The target is an Fe-S-oxidoreductase from Bacteriovoracaceae.

Target sequence: MSKKNRLNTAGKIQEHLKDLNRWSLYKKGMCETCEGLCCYMPVEIKTADLIRMGVLDEFHLELSLKEQIKEALKHPGVTRYTPSTEKFTLAQKPDSSCFFLDAHKRCTIYDKRPDTCRNHPKIGPRPNYCAYMKKEN

Starting minibinder: NLPIWEQPSFRRLRRRFVRRLDRFVEALANAEEGEGLGGMTEADITRTLARMLAAFMLAVQRAQQ

Structure prediction before any mutation:
Amino acid sequence: MSKKNRLNTAGKIQEHLKDLNRWSLYKKGMCETCEGLCCYMPVEIKTADLIRMGVLDEFHLELSLKEQIKEALKHPGVTRYTPSTEKFTLAQKPDSSCFFLDAHKRCTIYDKRPDTCRNHPKIGPRPNYCAYMKKEN
Amino acid sequence: NLPIWEQPSFRRLRRRFVRRLDRFVEALANAEEGEGLGGMTEADITRTLARMLAAFMLAVQRAQQ
Repeated sequence: MSKKNRLNTAGKIQEHLKDLNRWSLYKKGMCETCEGLCCYMPVEIKTADLIRMGVLDEFHLELSLKEQIKEALKHPGVTRYTPSTEKFTLAQKPDSSCFFLDAHKRCTIYDKRPDTCRNHPKIGPRPNYCAYMKKEN
Repeated sequence: NLPIWEQPSFRRLRRRFVRRLDRFVEALANAEEGEGLGGMTEADITRTLARMLAAFMLAVQRAQQ
């Protein structure tokens, strides 16, 4: 029965994602019960986001850019800096989910999320709607 | 009026996304159990579909800029 179960799971997600009319209007708190499919996006962030997240503090801005980058990369949640775009990239786990997504599919820094994550529902394929899927227990 | 995802500016991106989803599910259905795709768990499948969604959303964001 495992092949049948895997195909049923795949088919459910496939049909949900294909039909943007099935996406949910975003409401505060929805992520608590969500599968967290959107937390697989690579996330680019700026220095201001790192300060909000507590990875850097405002006094690190007194240091050279090279020193700021070195300090930021000490945090396991930050994987690289890209000079051409002047942005950092958040680390992903081996399964490609965000470093900050916990085992319960919750963001451990939700209140301090970078702007990229805060703005996600507003600028997606159906503005203000997200591909919400209720978690299985 | 057409929903935003049916407008010409997003039509190619959505079609590519839907095609990737359909091809993946078809490949799962045709795979020999325990080999290659047939060895994927439900968690592996969910992660793969999530990555396809992420690629689509990123492409849409970039097209809006």

Nothing here has been assayed: all structures and all effects on binding are a model's predictions.

Trial 1, F17L+T46V, ranks worse than the starting design, which remains the parent. On the binder's first helix, position 17 goes from packing against target L17 to grazing it. On the second, position 46 loses its hydroxyl and shifts from target I13 to Y40. Either loosened hydrophobic contact could be responsible.

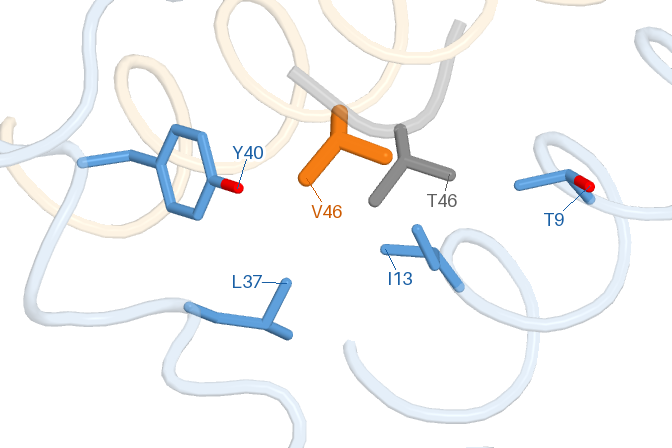
T46V with target T9, I13, L37 and Y40; in the close-ups, old side chains are gray, new ones orange and target residues blue. The close-ups each come from a single predicted structure, whose polar contacts are dashed; the description keeps to bonds found in a majority of the models.

In trial 2, E33L+A50M, predicted binding is reduced. The binder's loop glutamate hydrogen-bonds to target S2 and forms a salt bridge with R6, whereas leucine only rests against K3. Methionine at 50 meets the same target L37 and Y40 as alanine, so its bulk brings no new partner to offset the lost polar bonds.

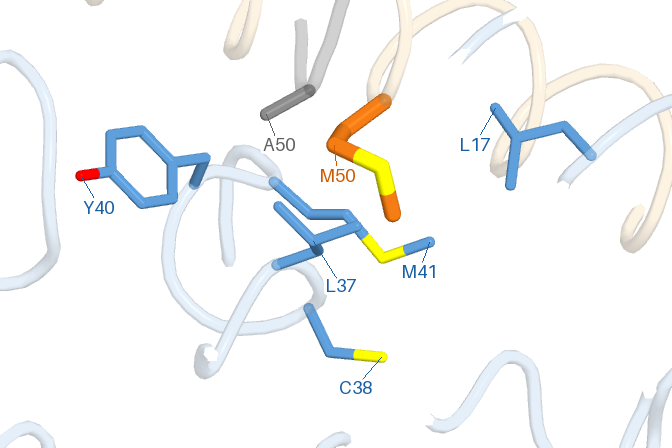
A50M beside target L37, C38, Y40 and M41.

Trial 3, W5N+R14Y+A50V, ranks better and becomes the parent. Tyrosine at 14 keeps arginine's hydrogen bond to the target K18 backbone and adds packing on K18 and L20, plausibly suiting this lysine-bearing site better than another positive charge. Valine at 50 stays against target L37 and Y40, while asparagine at 5 gives up tryptophan's packing on target L20 and R126. The individual contributions cannot be separated.

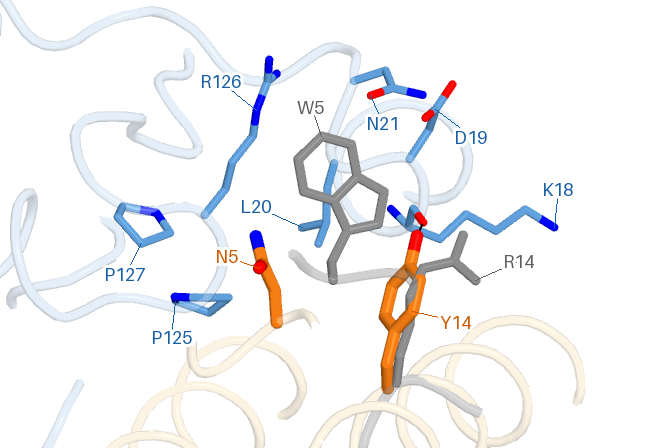
R14Y and W5N with target K18, L20 and P125 to P127.

Trial 4, T46K+L49V, scores far below the new parent. Lysine leaves target I13 to form salt bridges with E35 and E136, and the shorter valine keeps I13 but loses A10. Binder Y14 also loses its hold on target K18. The new charge pairs apparently cannot replace close packing along the target helix.

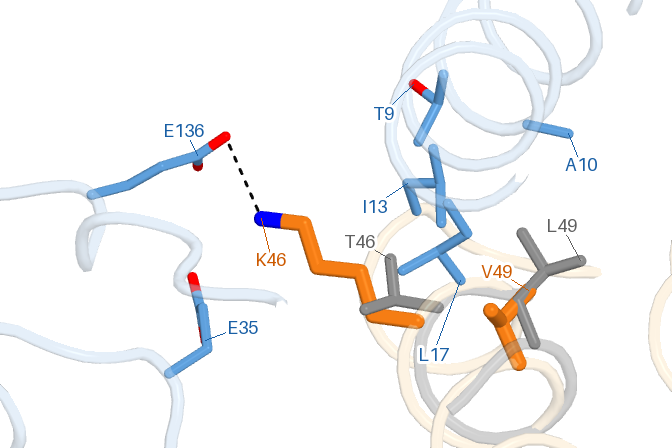
T46K and L49V with target A10, I13, E35 and E136.

Trial 5, E33P+E42Q+V50P, is predicted to be very damaging. Proline at 33 abandons target K3 and the R6 salt bridge, while glutamine at 42 keeps R6 and adds M1 and T9. Proline at 50 still touches target L37 and Y40, but lacks a backbone NH and may distort the binder's second helix.

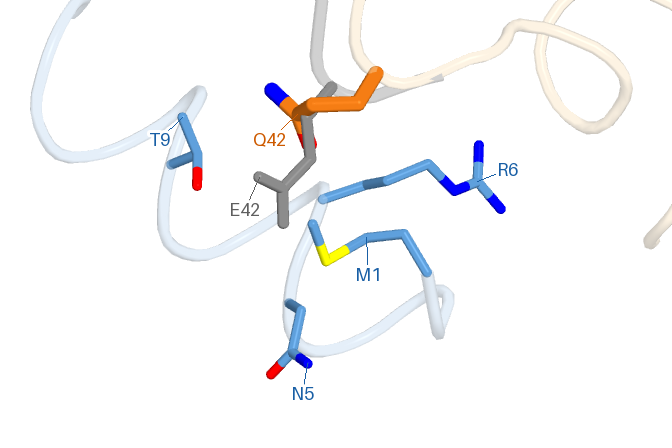
E42Q among target M1, N5, R6 and T9.

With N5W+Y14F, trial 6 ranks much worse. The restored tryptophan packs on target R126. Phenylalanine still covers target K18 and L20, but the hydrogen bond to the K18 backbone disappears along with the hydroxyl. This suggests that the ring alone is insufficient, although the tryptophan or the accompanying loss of binder E33's salt bridge could contribute.

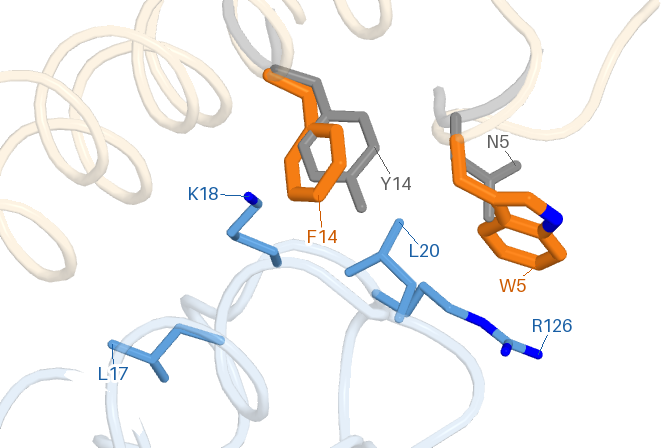
Y14F and N5W with target K18, L20 and R126, the old binder superimposed on the new pose.

For trial 7, F17Y+M40L+L58Q, predicted binding is sharply reduced. Tyrosine keeps the packing on target L17 and adds a hydrogen bond to its backbone, and position 40 retains its main-chain bond to target R6. The visible loss is at 58, where polar glutamine only brushes the target P42 that leucine packs against. Whether that accounts for so large a drop is unclear.

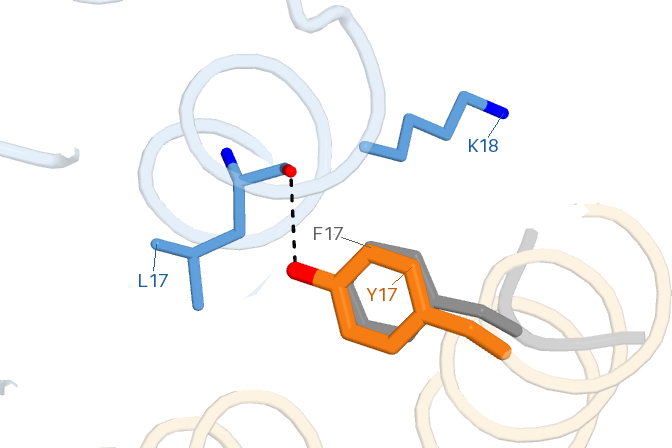
F17Y next to target L17 and K18.

Trial 8, V25P+E33P+L49V, ranks far worse, and no reliable complex is modelled. In the parent, these positions contact target Q14, K3 and R6, and A10 and I13, respectively. Proline at 25 may kink the first helix, and the other substitutions have each appeared in a poorly ranked variant, but there are no trustworthy new contacts to read.

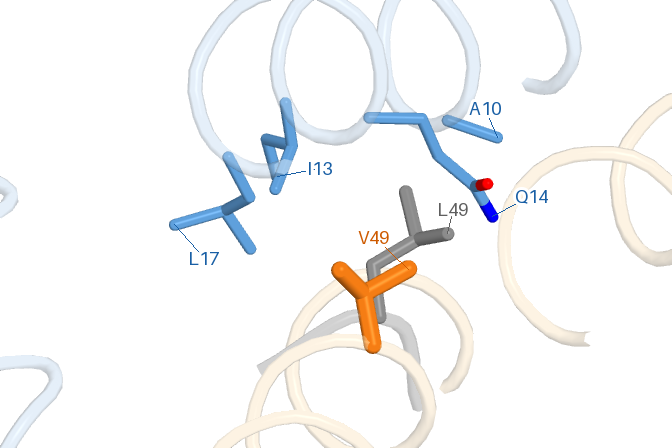
L49V with target A10, I13, Q14 and L17.

Trial 9, F10L+A54M, is predicted to be strongly harmful. Phenylalanine on the first helix spans target L20 and P125, and leucine holds neither. Methionine on the second helix adds target L37 and C38 to alanine's Y40 and M41, yet binder Y14 and L21 stop packing on target K18. The lost ring, crowding at 54, or both may shift the binder.

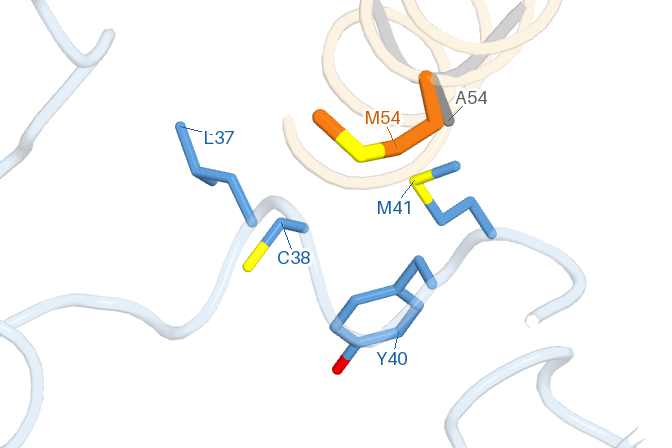
A54M against target L37, C38, Y40 and M41.

F17Q+L58I+V60I, in trial 10, scores far below the parent. The binder's placement is too uncertain to assign contacts. The original residues pack on target L17, P42 and P125, respectively, and putting a polar amide against L17 is a plausible cost, though the isoleucines cannot be cleared.

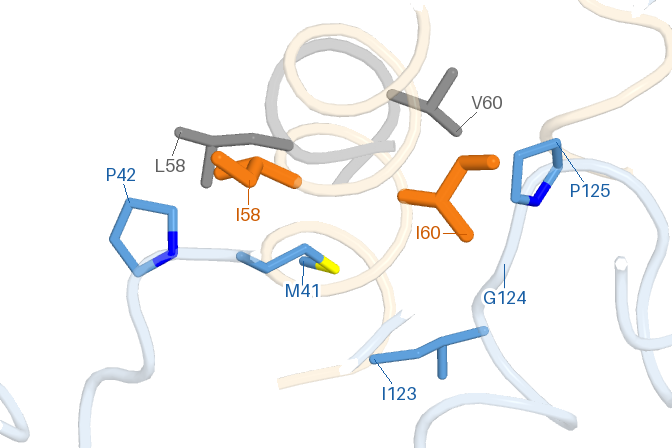
V60I and L58I with target P42 and P125, the variant superimposed on the parent's pose.

Trial 11 makes L21M+R51G+F56V, and predicted binding falls steeply. Methionine at 21 extends from target K18 to Q14 and L17. Glycine, however, removes arginine's packing and hydrogen bond with target S96, and valine no longer reaches the target P125 that phenylalanine covers. These losses probably outweigh the gain, and glycine may also weaken the second helix.

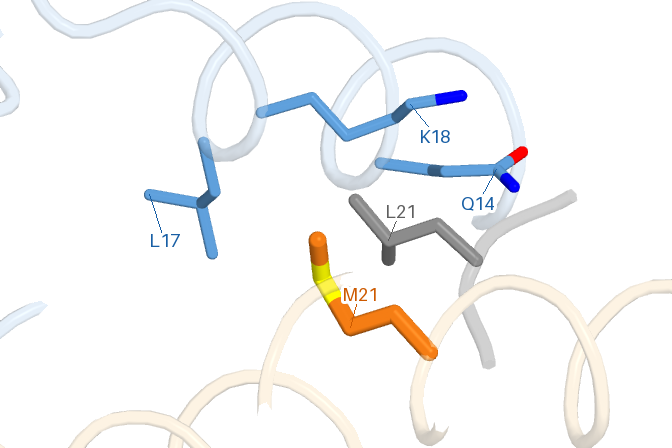
L21M with target Q14, L17 and K18.

Trial 12, V25I+L28E+R47Y, ranks much worse. Isoleucine adds target A10 to Q14, and position 28 goes from a marginal contact to a main-chain hydrogen bond with target K3. Tyrosine at 47 leaves target D95 for Y40. The contacts hardly explain the drop, though removing a positive charge near D95 might matter.

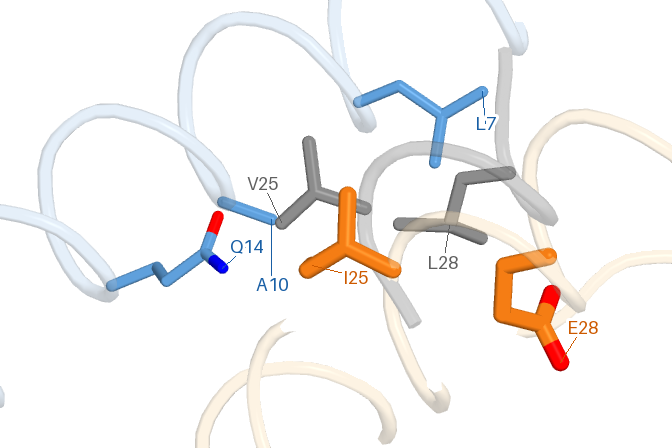
V25I and L28E near target L7, A10 and Q14.

In trial 13, F10P+E33D+L53K is predicted to be highly damaging. Proline loses the ring's packing on target L20 and P125, and aspartate keeps the R6 salt bridge but lets go of K3. Leucine at 53 sits against target L17, W23 and L37, whereas lysine retains only L17. A charge is probably ill suited to that hydrophobic pocket, and proline may also disturb the first helix.

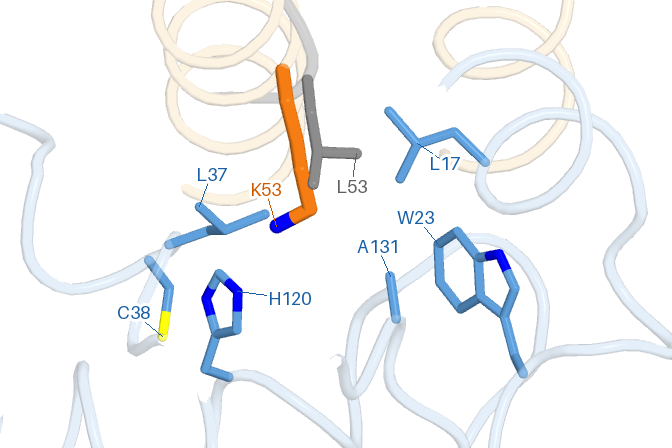
L53K with target L17, W23 and L37.

Trial 14, V18T+D22A, leaves predicted binding essentially unchanged, and the parent is kept. Threonine only skims target K18, and alanine gives up aspartate's hydrogen bond to Q14 and salt bridge with K18. These first-helix contacts may be dispensable, or new packing by binder L2 and I4 on target R126 may compensate.

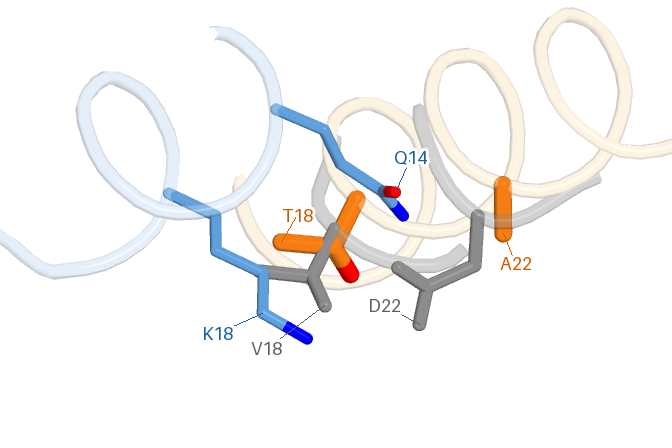
D22A and V18T beside target Q14 and K18.

L28W+Q61T puts trial 15 far below the parent. Tryptophan packs on target R6, where leucine makes only slight contact, but binder M40 loses its main-chain bond to R6 and binder I45 loses R6 and A10. The large ring may displace these neighbors. Near the end of the second helix, threonine also loses glutamine's packing on target I123.

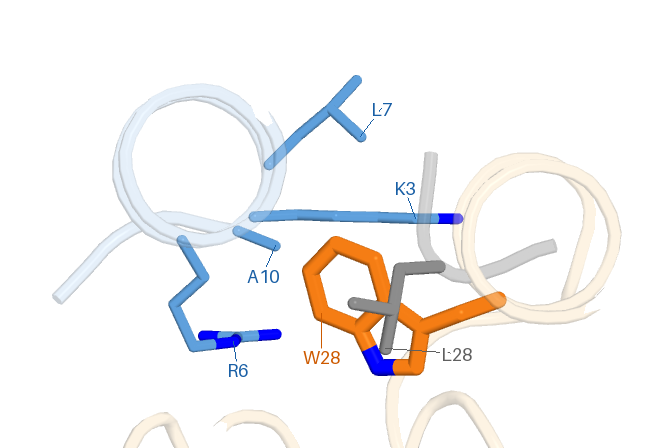
L28W among target K3, R6, L7 and A10.

Trial 16, R47E+Q64L, is predicted to be harmful. Position 47 still lies against target D95, but now sets one negative charge beside another. Leucine at 64 replaces a hydrogen bond to the target I123 backbone with packing on that residue. Repulsion is a reasonable explanation, though the lost bond may share the cost.

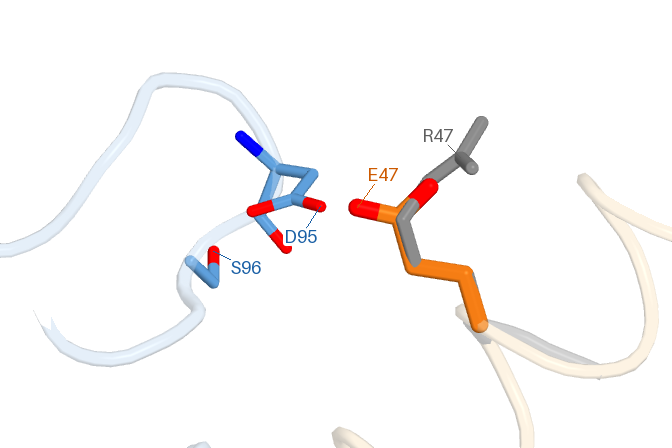
R47E beside target D95 and S96.

Trial 17, Y14L+V25N+A54Y, ranks far worse and yields no dependable binding pose. Leucine cannot supply tyrosine's side-chain hydrogen bond to target K18, and asparagine makes the contact with target Q14 polar. Tyrosine at 54 may be too large to fit against target Y40 and M41, consistent with the methionine variant.

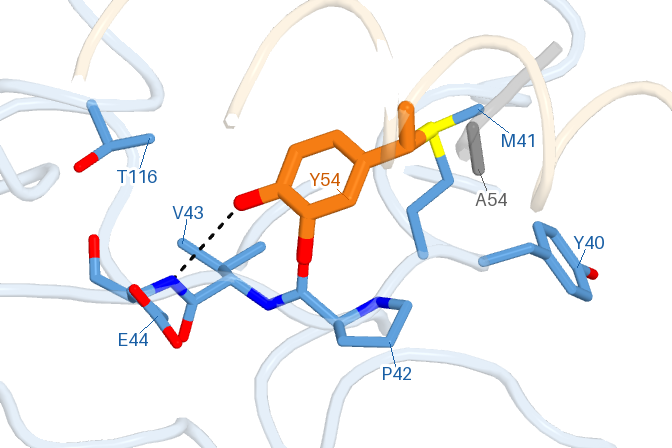
A54Y with target Y40, M41, P42 and T116.

Under G38R+L53V, trial 18 shows greatly reduced predicted binding, with the binder's position unresolved. The parent's loop glycine bonds through its backbone to target R6, and arginine could both restrict the loop and repel R6. Valine may be too short to fill the pocket of target L17, W23 and L37.

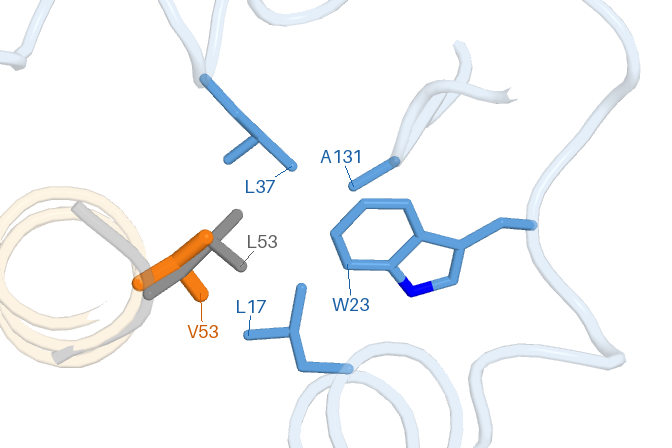
L53V with target L17, W23, L37 and A131.

Trial 19, L49M+Q61R, scores above the parent and replaces it. Methionine keeps leucine's contacts with target A10 and I13 and extends to Q14, while arginine moves from target I123 to M41. Longer reach at 49 fits the poor showing of both valine variants, but the gain belongs to the pair, since neither substitution is tested alone.

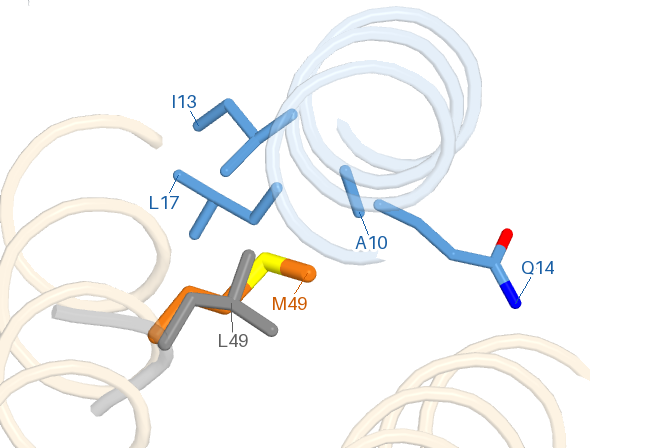
L49M along target A10, I13, Q14 and L17.

The best design overall carries W5N+R14Y+L49M+A50V+Q61R. It ranks better than the start, and its interface is predicted with confidence.

Final sequence: NLPINEQPSFRRLYRRFVRRLDRFVEALANAEEGEGLGGMTEADITRTMVRMLAAFMLAVRRAQQ

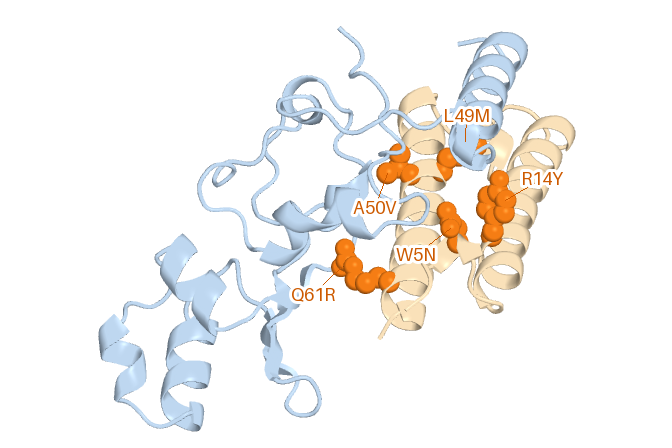
The final complex, with the target pale blue, the binder pale orange and side chains that differ from the start as orange spheres.

The predictions favor a hydrophobic face on the binder's second helix, although every inference here comes from combined substitutions. That face has methionine at 49 along target A10, I13 and Q14, leucine at 53 against target L17, W23 and L37, and compact valine and alanine at 50 and 54 against target Y40. Binder T46 covers target I13, binder M57, L58 and R61 meet the target's M41 and P42 region, and binder F56 and V60 cover target P125.

On the first helix, they favor phenylalanine at 10 for target L20 and P125, phenylalanine at 17 for target L17, and a ring with a hydrogen-bond donor at 14 for target K18. Among polar contacts, they favor binder E33 and the backbone of binder G38 and M40 around target R6, and arginines at 47 and 51 near target D95 and S96. Binder positions 18 and 22 look more permissive.

The predictions disfavor prolines in the helices or at 33, shorter side chains at 49 and 53, a charge at 53, added bulk at 28 and 54, and an acid facing target D95. New contacts seldom appear to pay when established packing is lost elsewhere.